# Antibody Recognition of LYR Motif-Containing Protein 2: Notes on an Interface

The target is LYR motif-containing protein 2 from Zygoptera (possibly one domain of it): MAGKITPTLSLKQFMMRKQVLGLYRSILRTIREVPGEKNKKELKDWVRADFRSNMHVIDENAVKVLLQHGKTFQEELRRSLSMSR

The starting antibody, each chain numbered sequentially from its first residue: VH: EVKLLESGGGLVQPGGSLKLSCAASGFTISAHPMNWVRQAPGKGLEWIGEIKLQGNMTNYTPSLKDKFIISRDNAKNTLYLQMIKVRSEDTALYYCVRLTLSTRSLDSWGQGTLVTVSA VL: QAVVTQESALTTSPGETVTLTCRSSTGAITEDNGANWVQEKPDHLFTGLIGGVSNRLPGVPARFSGSLIGDKAALTITGAQTEDEAIYFCALPRLIGIVFGGGTKLTVL

Backbone model:
């Protein structure tokens, strides 16, 4: 079950990729609540670009850093939406 | 013409507080993500934090969180950096930097304001 | 924890072509996520040169160009001039914040 060189992923790399995809989709759902179509579109474009650039990352530590940054972004976005109410 | 002008730097004692300003002209400050960046003597650039378009959402370098507070006043077209309980390692030139999201460009830099923390 | 790596120093001569590079530890630099090049001149004056990967900012001389070399960003100065002696920072504006490289000191002899 061990992964091989790209494009083959190990089980651990596959599970981390699922975490990245889940976070990406969760962030996009949160962005739906952003008021203003210009701001919403620019945030979506930024998040999609970040995801595309990170989809090939396989180094475990690099993926963990990216996941934490994404989670931090989502937390601050959620806070900003609740405070702007 | 787009311009950014920092002010409010100066000499401050350790443990003191200081509020920096960045006056923007030639554009509406609420339409751009804005950043504070510093350069300590002999060092490279360090990102301090940002204020984004959405709801004045802020993010900071983790070690500076709760020590520095970024805000903006849209009526005055001005960005602020509140510094709390400053330490000698906070001695630096402080810059505000504009980001244009559509091109991902750091396209305007202020000239900087010097903060010196000494007893 | 992302690290942006640049050459610490490079030396060139007037009229020569020199290329500075920039690499991120956490992922490829791409057309989509971009990299900026910022010039620091004496008295700590910072001027943006390149936004995105290759967008020359207004007022920047045409000898400066930005590109990708594989997963790295590159700044090429075609026909270097003595006034190009400066420190060049790679800057990666990302979803959270900006990641700066350590800067490359370019000497033009």
């Amino acid at each position: 079950m061990a992964g091989k060189i790209t494009p083959t992923l190990s089980l651990k790399q596959f599970m981390m990729r699922k975490q990245v995809l889940g976070l990406y989709r969760s962030i996009l759902r949160t962005i739906r609540e952003v008021p203003g179509e210009k701001n919403k579109k620019e945030l979506k474009d930024w998040v999609r670009a970040d995801f595309r650039s990170n989809m090939h990352v396989i180094d475990e530590n690099a993926v963990k850093v990216l996941l934490q940054h994404g989670k931090t972004f989502q937390e601050e976005l959620r806070r900003s939406l609740s405070m702007s109410r | 013409e787009v311009k950014l002008l920092e002010s409010g730097g100066g000499l401050v004692q350790p443990g003191g507080s200081l509020k920096l300003s960045c006056a923007a002209s030639g554009f509406t400050i609420s339409a751009h993500p804005m950043n504070w960046v510093r350069q300590a003597p002999g060092k490279g650039l360090e990102w301090i934090g940002e204020i984004k378009l959405q709801g004045n959402m802020t993010n900071y370098t983790p070690s500076l969180k709760d020590k520095f507070i970024i805000s903006r006043d849209n009526a005055k077209n001005t960005l602020y950096l509140q510094m709390i309980k400053v330490r000698s390692e906070d001695t630096a030139l402080y810059y505000c930097v504009r980001l244009t999201l559509s091109t991902r460009s750091l396209d305007s830099w202020g000239q900087g304001t010097l903060v010196t923390v000494s007893a | 924890q992302a690290v942006v790596t640049q050459e610490s120093a490079l030396t060139t001569s007037p009229g020569e072509t020199v290329t500075l590079t920039c690499r991120s530890s956490t992922g490829a630099i791409t057309e989509d996520n971009g990299a900026n090049w910022v010039q620091e001149k004496p008295d700590h004056l910072f001027t943006g040169l390149i936004g995105g990967v290759s967008n020359r900012l207004p007022g920047v001389p045409a000898r400066f160009s930005g590109s990708l070399i594989g997963d790295k960003a590159a700044l090429t100065i075609t026909g270097a001039q003595t006034e190009d002696e400066a420190i060049y920072f790679c800057a990666l504006p990302r979803l959270i914040g900006i990641v700066f490289g350590g800067g490359t000191k370019l000497t033009v002899l």

Nothing here was tested at the bench: the structures and every effect on binding are computed by a model.

## Heavy-chain CDR-H2 beside target F73 and S80

The first mutant carries the heavy-chain swaps K52Y/N56I, both in CDR-H2. The predicted effect is positive, so both enter the running best. Beforehand, K52 lies against target F73, while N56 has no lasting contact. Afterwards Y52 only grazes target L43 and F73, but I56 packs against target P35, S80 and S84, and its backbone hydrogen-bonds to S80. Apolar isoleucine probably suits P35 better than polar asparagine does, though the pair is never split.

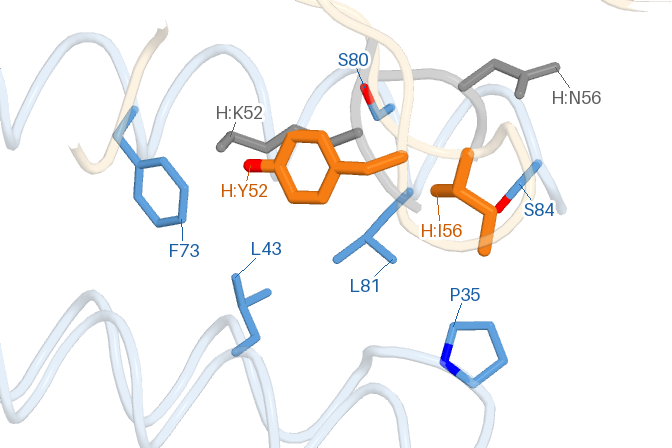
Heavy-chain K52Y/N56I near target P35, L43, F73, S80, L81 and S84, with old side chains gray, new ones orange and target residues blue. The close-ups each come from a single predicted structure, whose polar contacts are dashed; the discussion ignores those that don't recur across predictions.

## Light-chain loops around target W46 and S53

The next mutant joins heavy-chain R104K in CDR-H3 to light-chain L95Y in CDR-L3. It is less likely to bind, by the model, and the running best stands. R104 packs against target W46; K104 hardly meets it. Y95 keeps L95's contacts with target V47, D50 and F73 and adds W46. The weak spot may therefore be position 104, where lysine lacks arginine's broad, flat end group, but the two swaps arrive together.

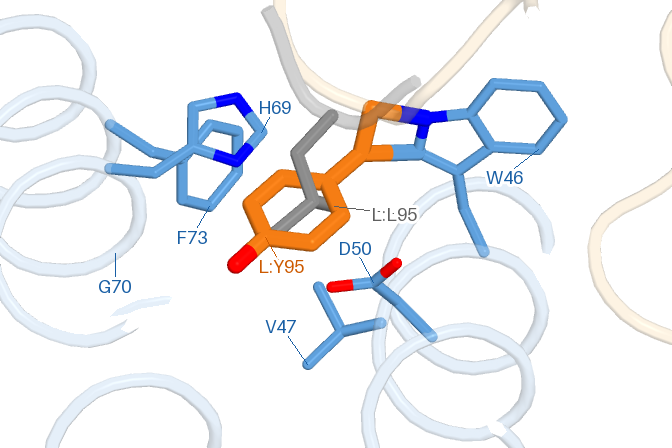
Light-chain L95Y near target W46, V47, D50, H69, G70 and F73.

Light-chain N33S, in CDR-L1, is tried alone. It is predicted to be beneficial and is carried forward. This is a puzzle, because N33 hydrogen-bonds to target S53 and packs against it, whereas the smaller S33 only brushes it. The contacts do not explain the gain; they show only that the N33 hydrogen bond is not essential in the model.

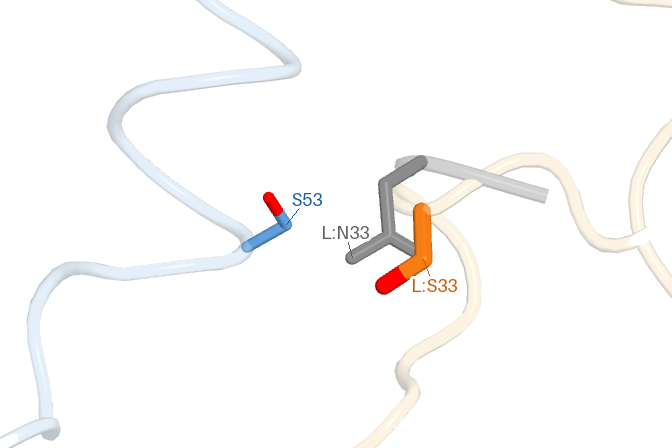
Light-chain N33S beside target S53.

A light-chain mutant follows with I29L in CDR-L1 and R94F/I96V in CDR-L3. The predicted effect is negative, and none of the three is kept. Residue 29 has no lasting target contact in either form. F94 packs against target L66 and H69, but R94's backbone hydrogen bond to W46 disappears. V96 holds on to target F73 while losing I96's packing on H69 and T72 and its backbone hydrogen bond to H69. With gains and losses mixed, the contacts single out no culprit.

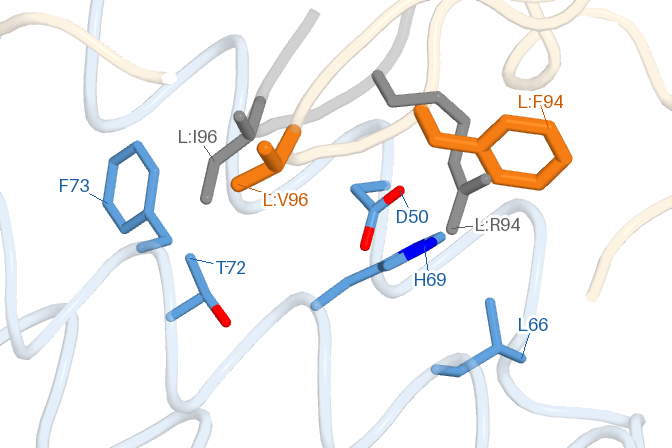
Light-chain R94F/I96V near target D50, L66, H69, T72 and F73.

## Target S53 and E76, approached from both chains

Now heavy-chain I56N/T58I, in CDR-H2, is combined with light-chain S33N. The combination is predicted to be strongly deleterious, and the running best is unchanged. N56 keeps the backbone hydrogen bond to target S80 but gives up P35 and S84. I58 gains a backbone hydrogen bond to target E76, while heavy-chain K65 loses its salt bridge to that same residue. N33 regains its hydrogen bond to target S53, which evidently does not rescue the mutant. Losing apolar contact at position 56 is a plausible part of the cost, not a proven one.

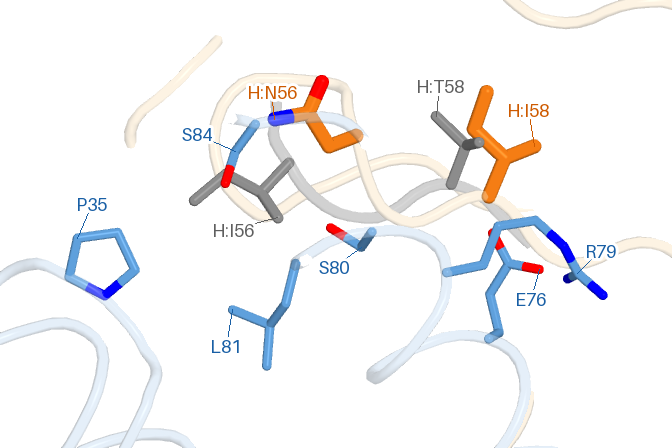
Heavy-chain I56N/T58I near target P35, E76, R79, S80, L81 and S84.

Four swaps come next: heavy-chain R104V with light-chain T30E/D32W/P93V. By the model this mutant is far less likely to bind, so all four are dropped. Its predicted placement is too uncertain for new contacts to be read. In the running best, R104 and P93 both pack against target W46, T30 grazes S53, and D32 forms a salt bridge with target R52. Tryptophan has no negative charge to offer R52, which may account for some of the damage; the others cannot be cleared.

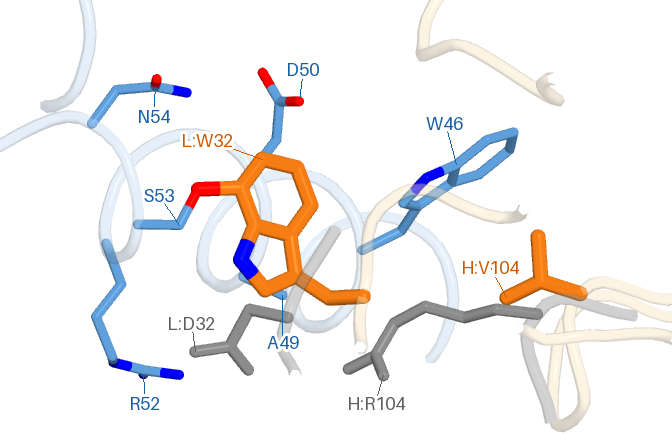
Heavy-chain R104V and light-chain D32W near target W46, A49, D50, R52, S53 and N54.

## CDR-H2 and CDR-L3 around target F73

Another four-swap mutant has heavy-chain Y52H/I56P/N59I, all in CDR-H2, and light-chain I96V. It is predicted to be beneficial, and all four swaps are carried forward. H52 still only grazes target L43 and F73. P56 leaves P35, S80 and S84 and packs against target M83 instead. I59 now packs against target F73 and E76, where N59 merely grazed E76. V96 keeps H69 and F73 but loses T72 and the backbone hydrogen bond to H69. Apolar I59 meeting F73 may help; the swaps are not separated.

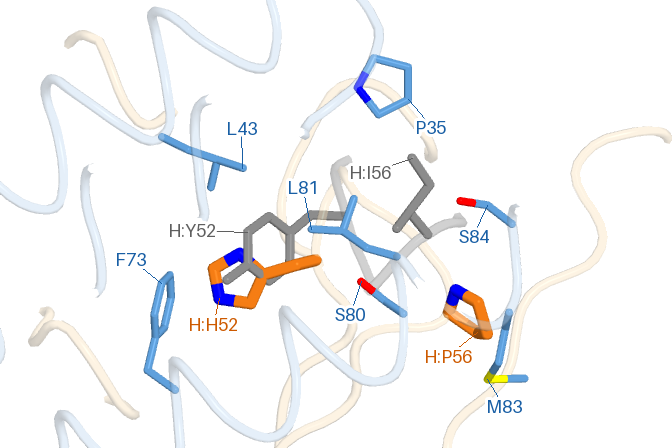
Heavy-chain Y52H/I56P near target P35, L43, F73, S80, L81, M83 and S84.

Heavy-chain Q54K, in CDR-H2, is then paired with light-chain L95F. The predicted effect is strongly negative, and neither swap stays. The model settles on no dependable placement, so only the old contacts can be discussed. Q54 packs against target L77; L95 packs against target V47, D50 and F73, with a backbone hydrogen bond to D50. Lysine's charge is probably a poor match for apolar L77, but L95F could equally be at fault.

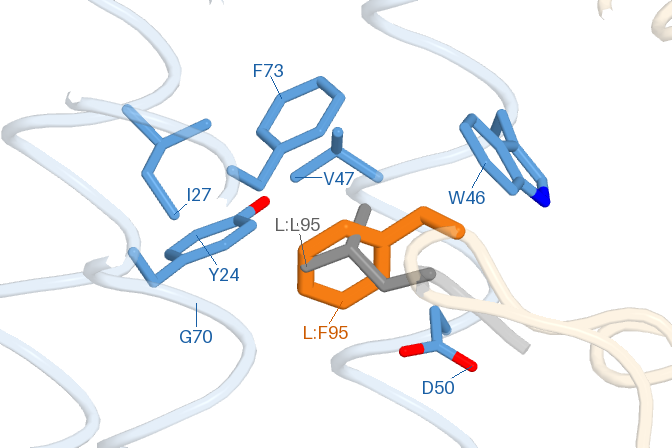
Light-chain L95F near target Y24, I27, W46, V47, D50, G70 and F73.

Heavy-chain P56I, alone, reverses one earlier swap. The mutant is less likely to bind, by the model, and P56 stays. I56 recovers contact with target P35 and the backbone hydrogen bond to S80, but loses M83. Its own contacts therefore do not explain the setback. Elsewhere, heavy-chain K65 now sits close to target R79, and repulsion between these like charges may contribute.

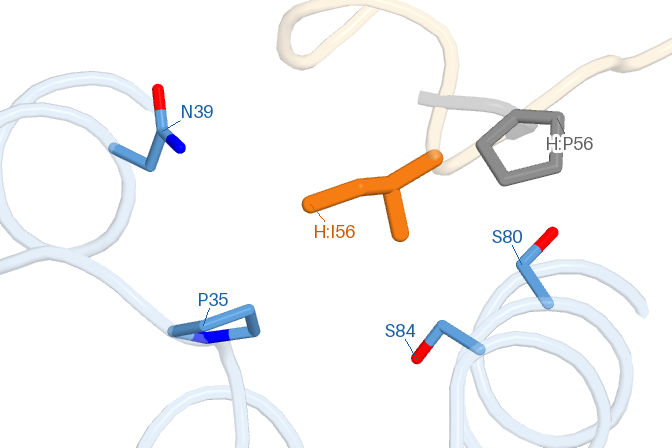
Heavy-chain P56I near target P35, N39, S80 and S84, with the old binder laid onto the new pose.

The next mutant combines heavy-chain P56M/M57H with light-chain P93W. It is predicted to be strongly deleterious, leaving the running best as it was. Again there is no trustworthy placement to read. Beforehand, P56 packs against target M83, M57 against target F73, E76 and L77, and P93 against target W46. Histidine is more polar than methionine and may suit F73 and L77 less well, but the trio hides each swap's share.

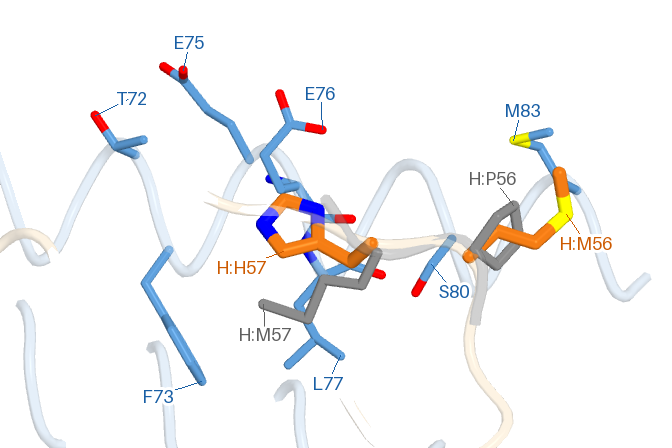
Heavy-chain P56M/M57H near target T72, F73, E75, E76, L77, S80 and M83, with the mutant laid onto the earlier design's pose.

Heavy-chain A31V in CDR-H1 and H52N/L53V in CDR-H2 are tried with light-chain L95S. The mutant is far less likely to bind, by the model, and nothing is kept. Its placement is also unreliable. In the running best, A31 and H52 make only slight contacts, L53 packs against target N39 and L43, and L95 packs against target V47, D50 and F73. Small, polar serine probably cannot replace leucine's apolar contact there, though three other swaps share the blame.

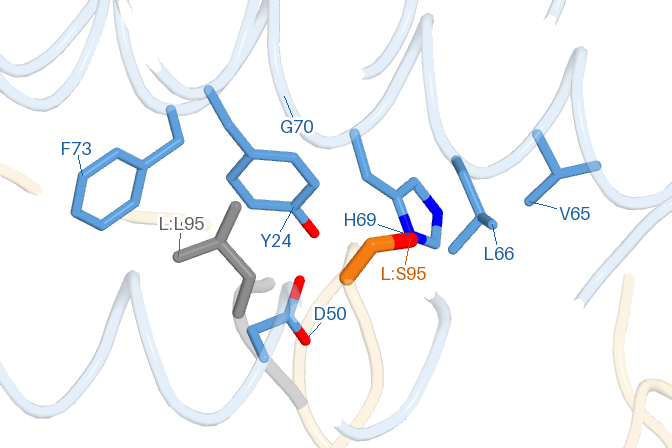
Light-chain L95S near target Y24, D50, V65, L66, H69, G70 and F73, with the mutant laid onto the earlier design's pose.

Heavy-chain Q54N stands alone. The predicted effect is negative, so Q54 remains. Q54 packs against target L77; N54 packs against target V34 instead. Asparagine has the same amide on a shorter side chain, so lost reach toward L77 is a reasonable inference.

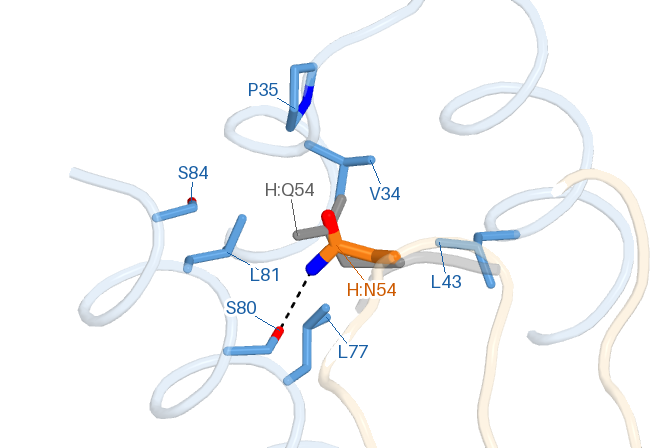
Heavy-chain Q54N near target V34, P35, L43, L77, S80, L81 and S84.

## CDR-L1 and CDR-L3 from target S53 to H69

Heavy-chain T58I is combined with light-chain T30N/R94F. Together they are predicted to be beneficial, and all three join the running best. I58 grazes target E76 much as T58 did. N30, unlike T30, packs against target S53 and its side chain hydrogen-bonds to the S53 backbone. F94 packs against target L66 and H69, where R94 made only passing contact. The new polar contact at S53 is one likely contributor. R94F also appeared in a losing trio, so its value may depend on its partners.

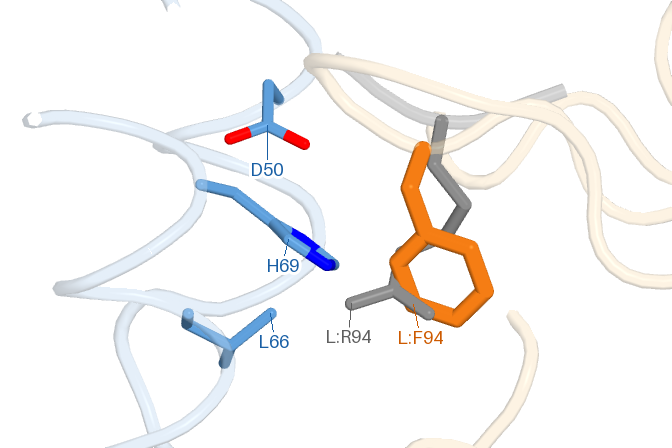
Light-chain R94F near target D50, L66 and H69.

## Heavy-chain CDR-H3 against target E42 and W46

Heavy-chain L101P is tested by itself. It is predicted to be neutral, and L101 is retained. Both residues pack against target E42 and W46, which fits the unchanged outlook. Small shifts elsewhere, such as a hydrogen bond from light-chain S33 to target S53, bring no visible benefit.

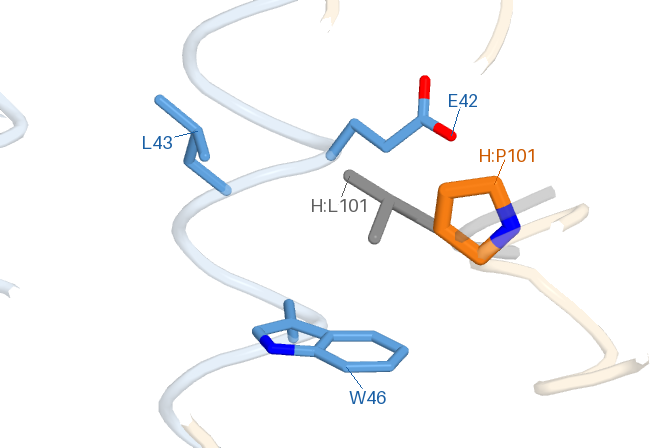
Heavy-chain L101P near target E42, L43 and W46.

Heavy-chain L101F is joined to light-chain V96T. The predicted effect is strongly negative, and both are discarded. Locally the contacts grow: F101 adds target D45 to E42 and W46, and T96 adds T72 to H69 and F73. Elsewhere, heavy-chain M57 and I59 lose target E76, light-chain D32 loses A49, and K65 again nears like-charged R79. Those distant changes may matter more than the local gains.

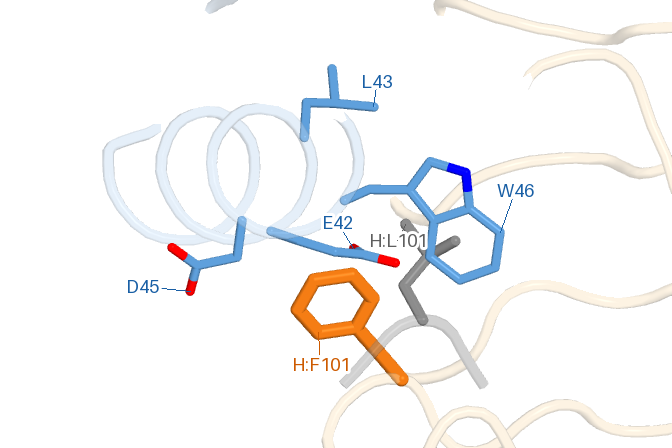
Heavy-chain L101F near target E42, L43, D45 and W46.

Heavy-chain I58T/L101I makes the last mutant. The model sees essentially no difference, so the running best keeps I58 and L101. T58 still grazes target E76, and I101 still packs against E42 and W46. Heavy-chain Q54 gains target L77 and L81, while light-chain P93 loses W46; such changes may offset one another.

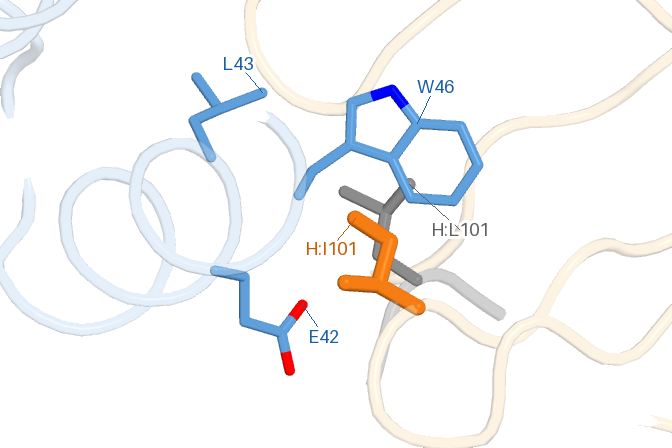
Heavy-chain L101I near target E42, L43 and W46.

## The finished design

The overall best carries heavy-chain K52H/N56P/T58I/N59I and light-chain T30N/N33S/R94F/I96V relative to the start. By the model it is far more likely to bind than the starting antibody: VH: EVKLLESGGGLVQPGGSLKLSCAASGFTISAHPMNWVRQAPGKGLEWIGEIHLQGPMIIYTPSLKDKFIISRDNAKNTLYLQMIKVRSEDTALYYCVRLTLSTRSLDSWGQGTLVTVSA VL: QAVVTQESALTTSPGETVTLTCRSSTGAINEDSGANWVQEKPDHLFTGLIGGVSNRLPGVPARFSGSLIGDKAALTITGAQTEDEAIYFCALPFLVGIVFGGGTKLTVL

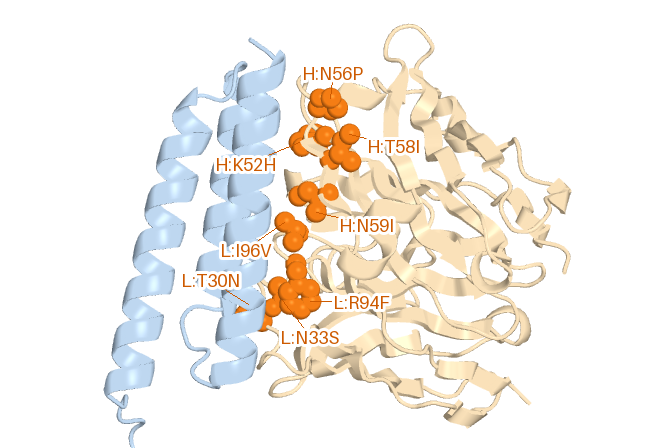
The whole final complex, with the target pale blue, the binder pale orange and side chains that differ from the start shown as orange spheres.

## What this target wants from a binder

The predictions favor an apolar center with selected polar contacts around it. Light-chain L95 meets target V47, D50, H69 and F73; tyrosine, phenylalanine and serine all appear in losing mutants there, though never alone. Light-chain V96 and F94 add contact at H69, and F94 also reaches L66. Around target W46, the model favors keeping heavy-chain R104 and light-chain P93, whose replacements appear only in losing combinations. Heavy-chain 101 tolerates leucine or proline, and probably isoleucine; phenylalanine is doubtful.

In CDR-H2, the clearest lessons come from single swaps: proline is favored over isoleucine at 56, and glutamine over asparagine at 54. Keeping apolar M57 and L53 is the cautious choice. At target S53, light-chain N30 supplies a hydrogen bond, while serine is favored over asparagine at 33. Light-chain D32 should keep its negative charge for target R52. It also seems wise to avoid changes that bring heavy-chain K65 toward target R79, and to remember that added contacts do not guarantee better predicted binding.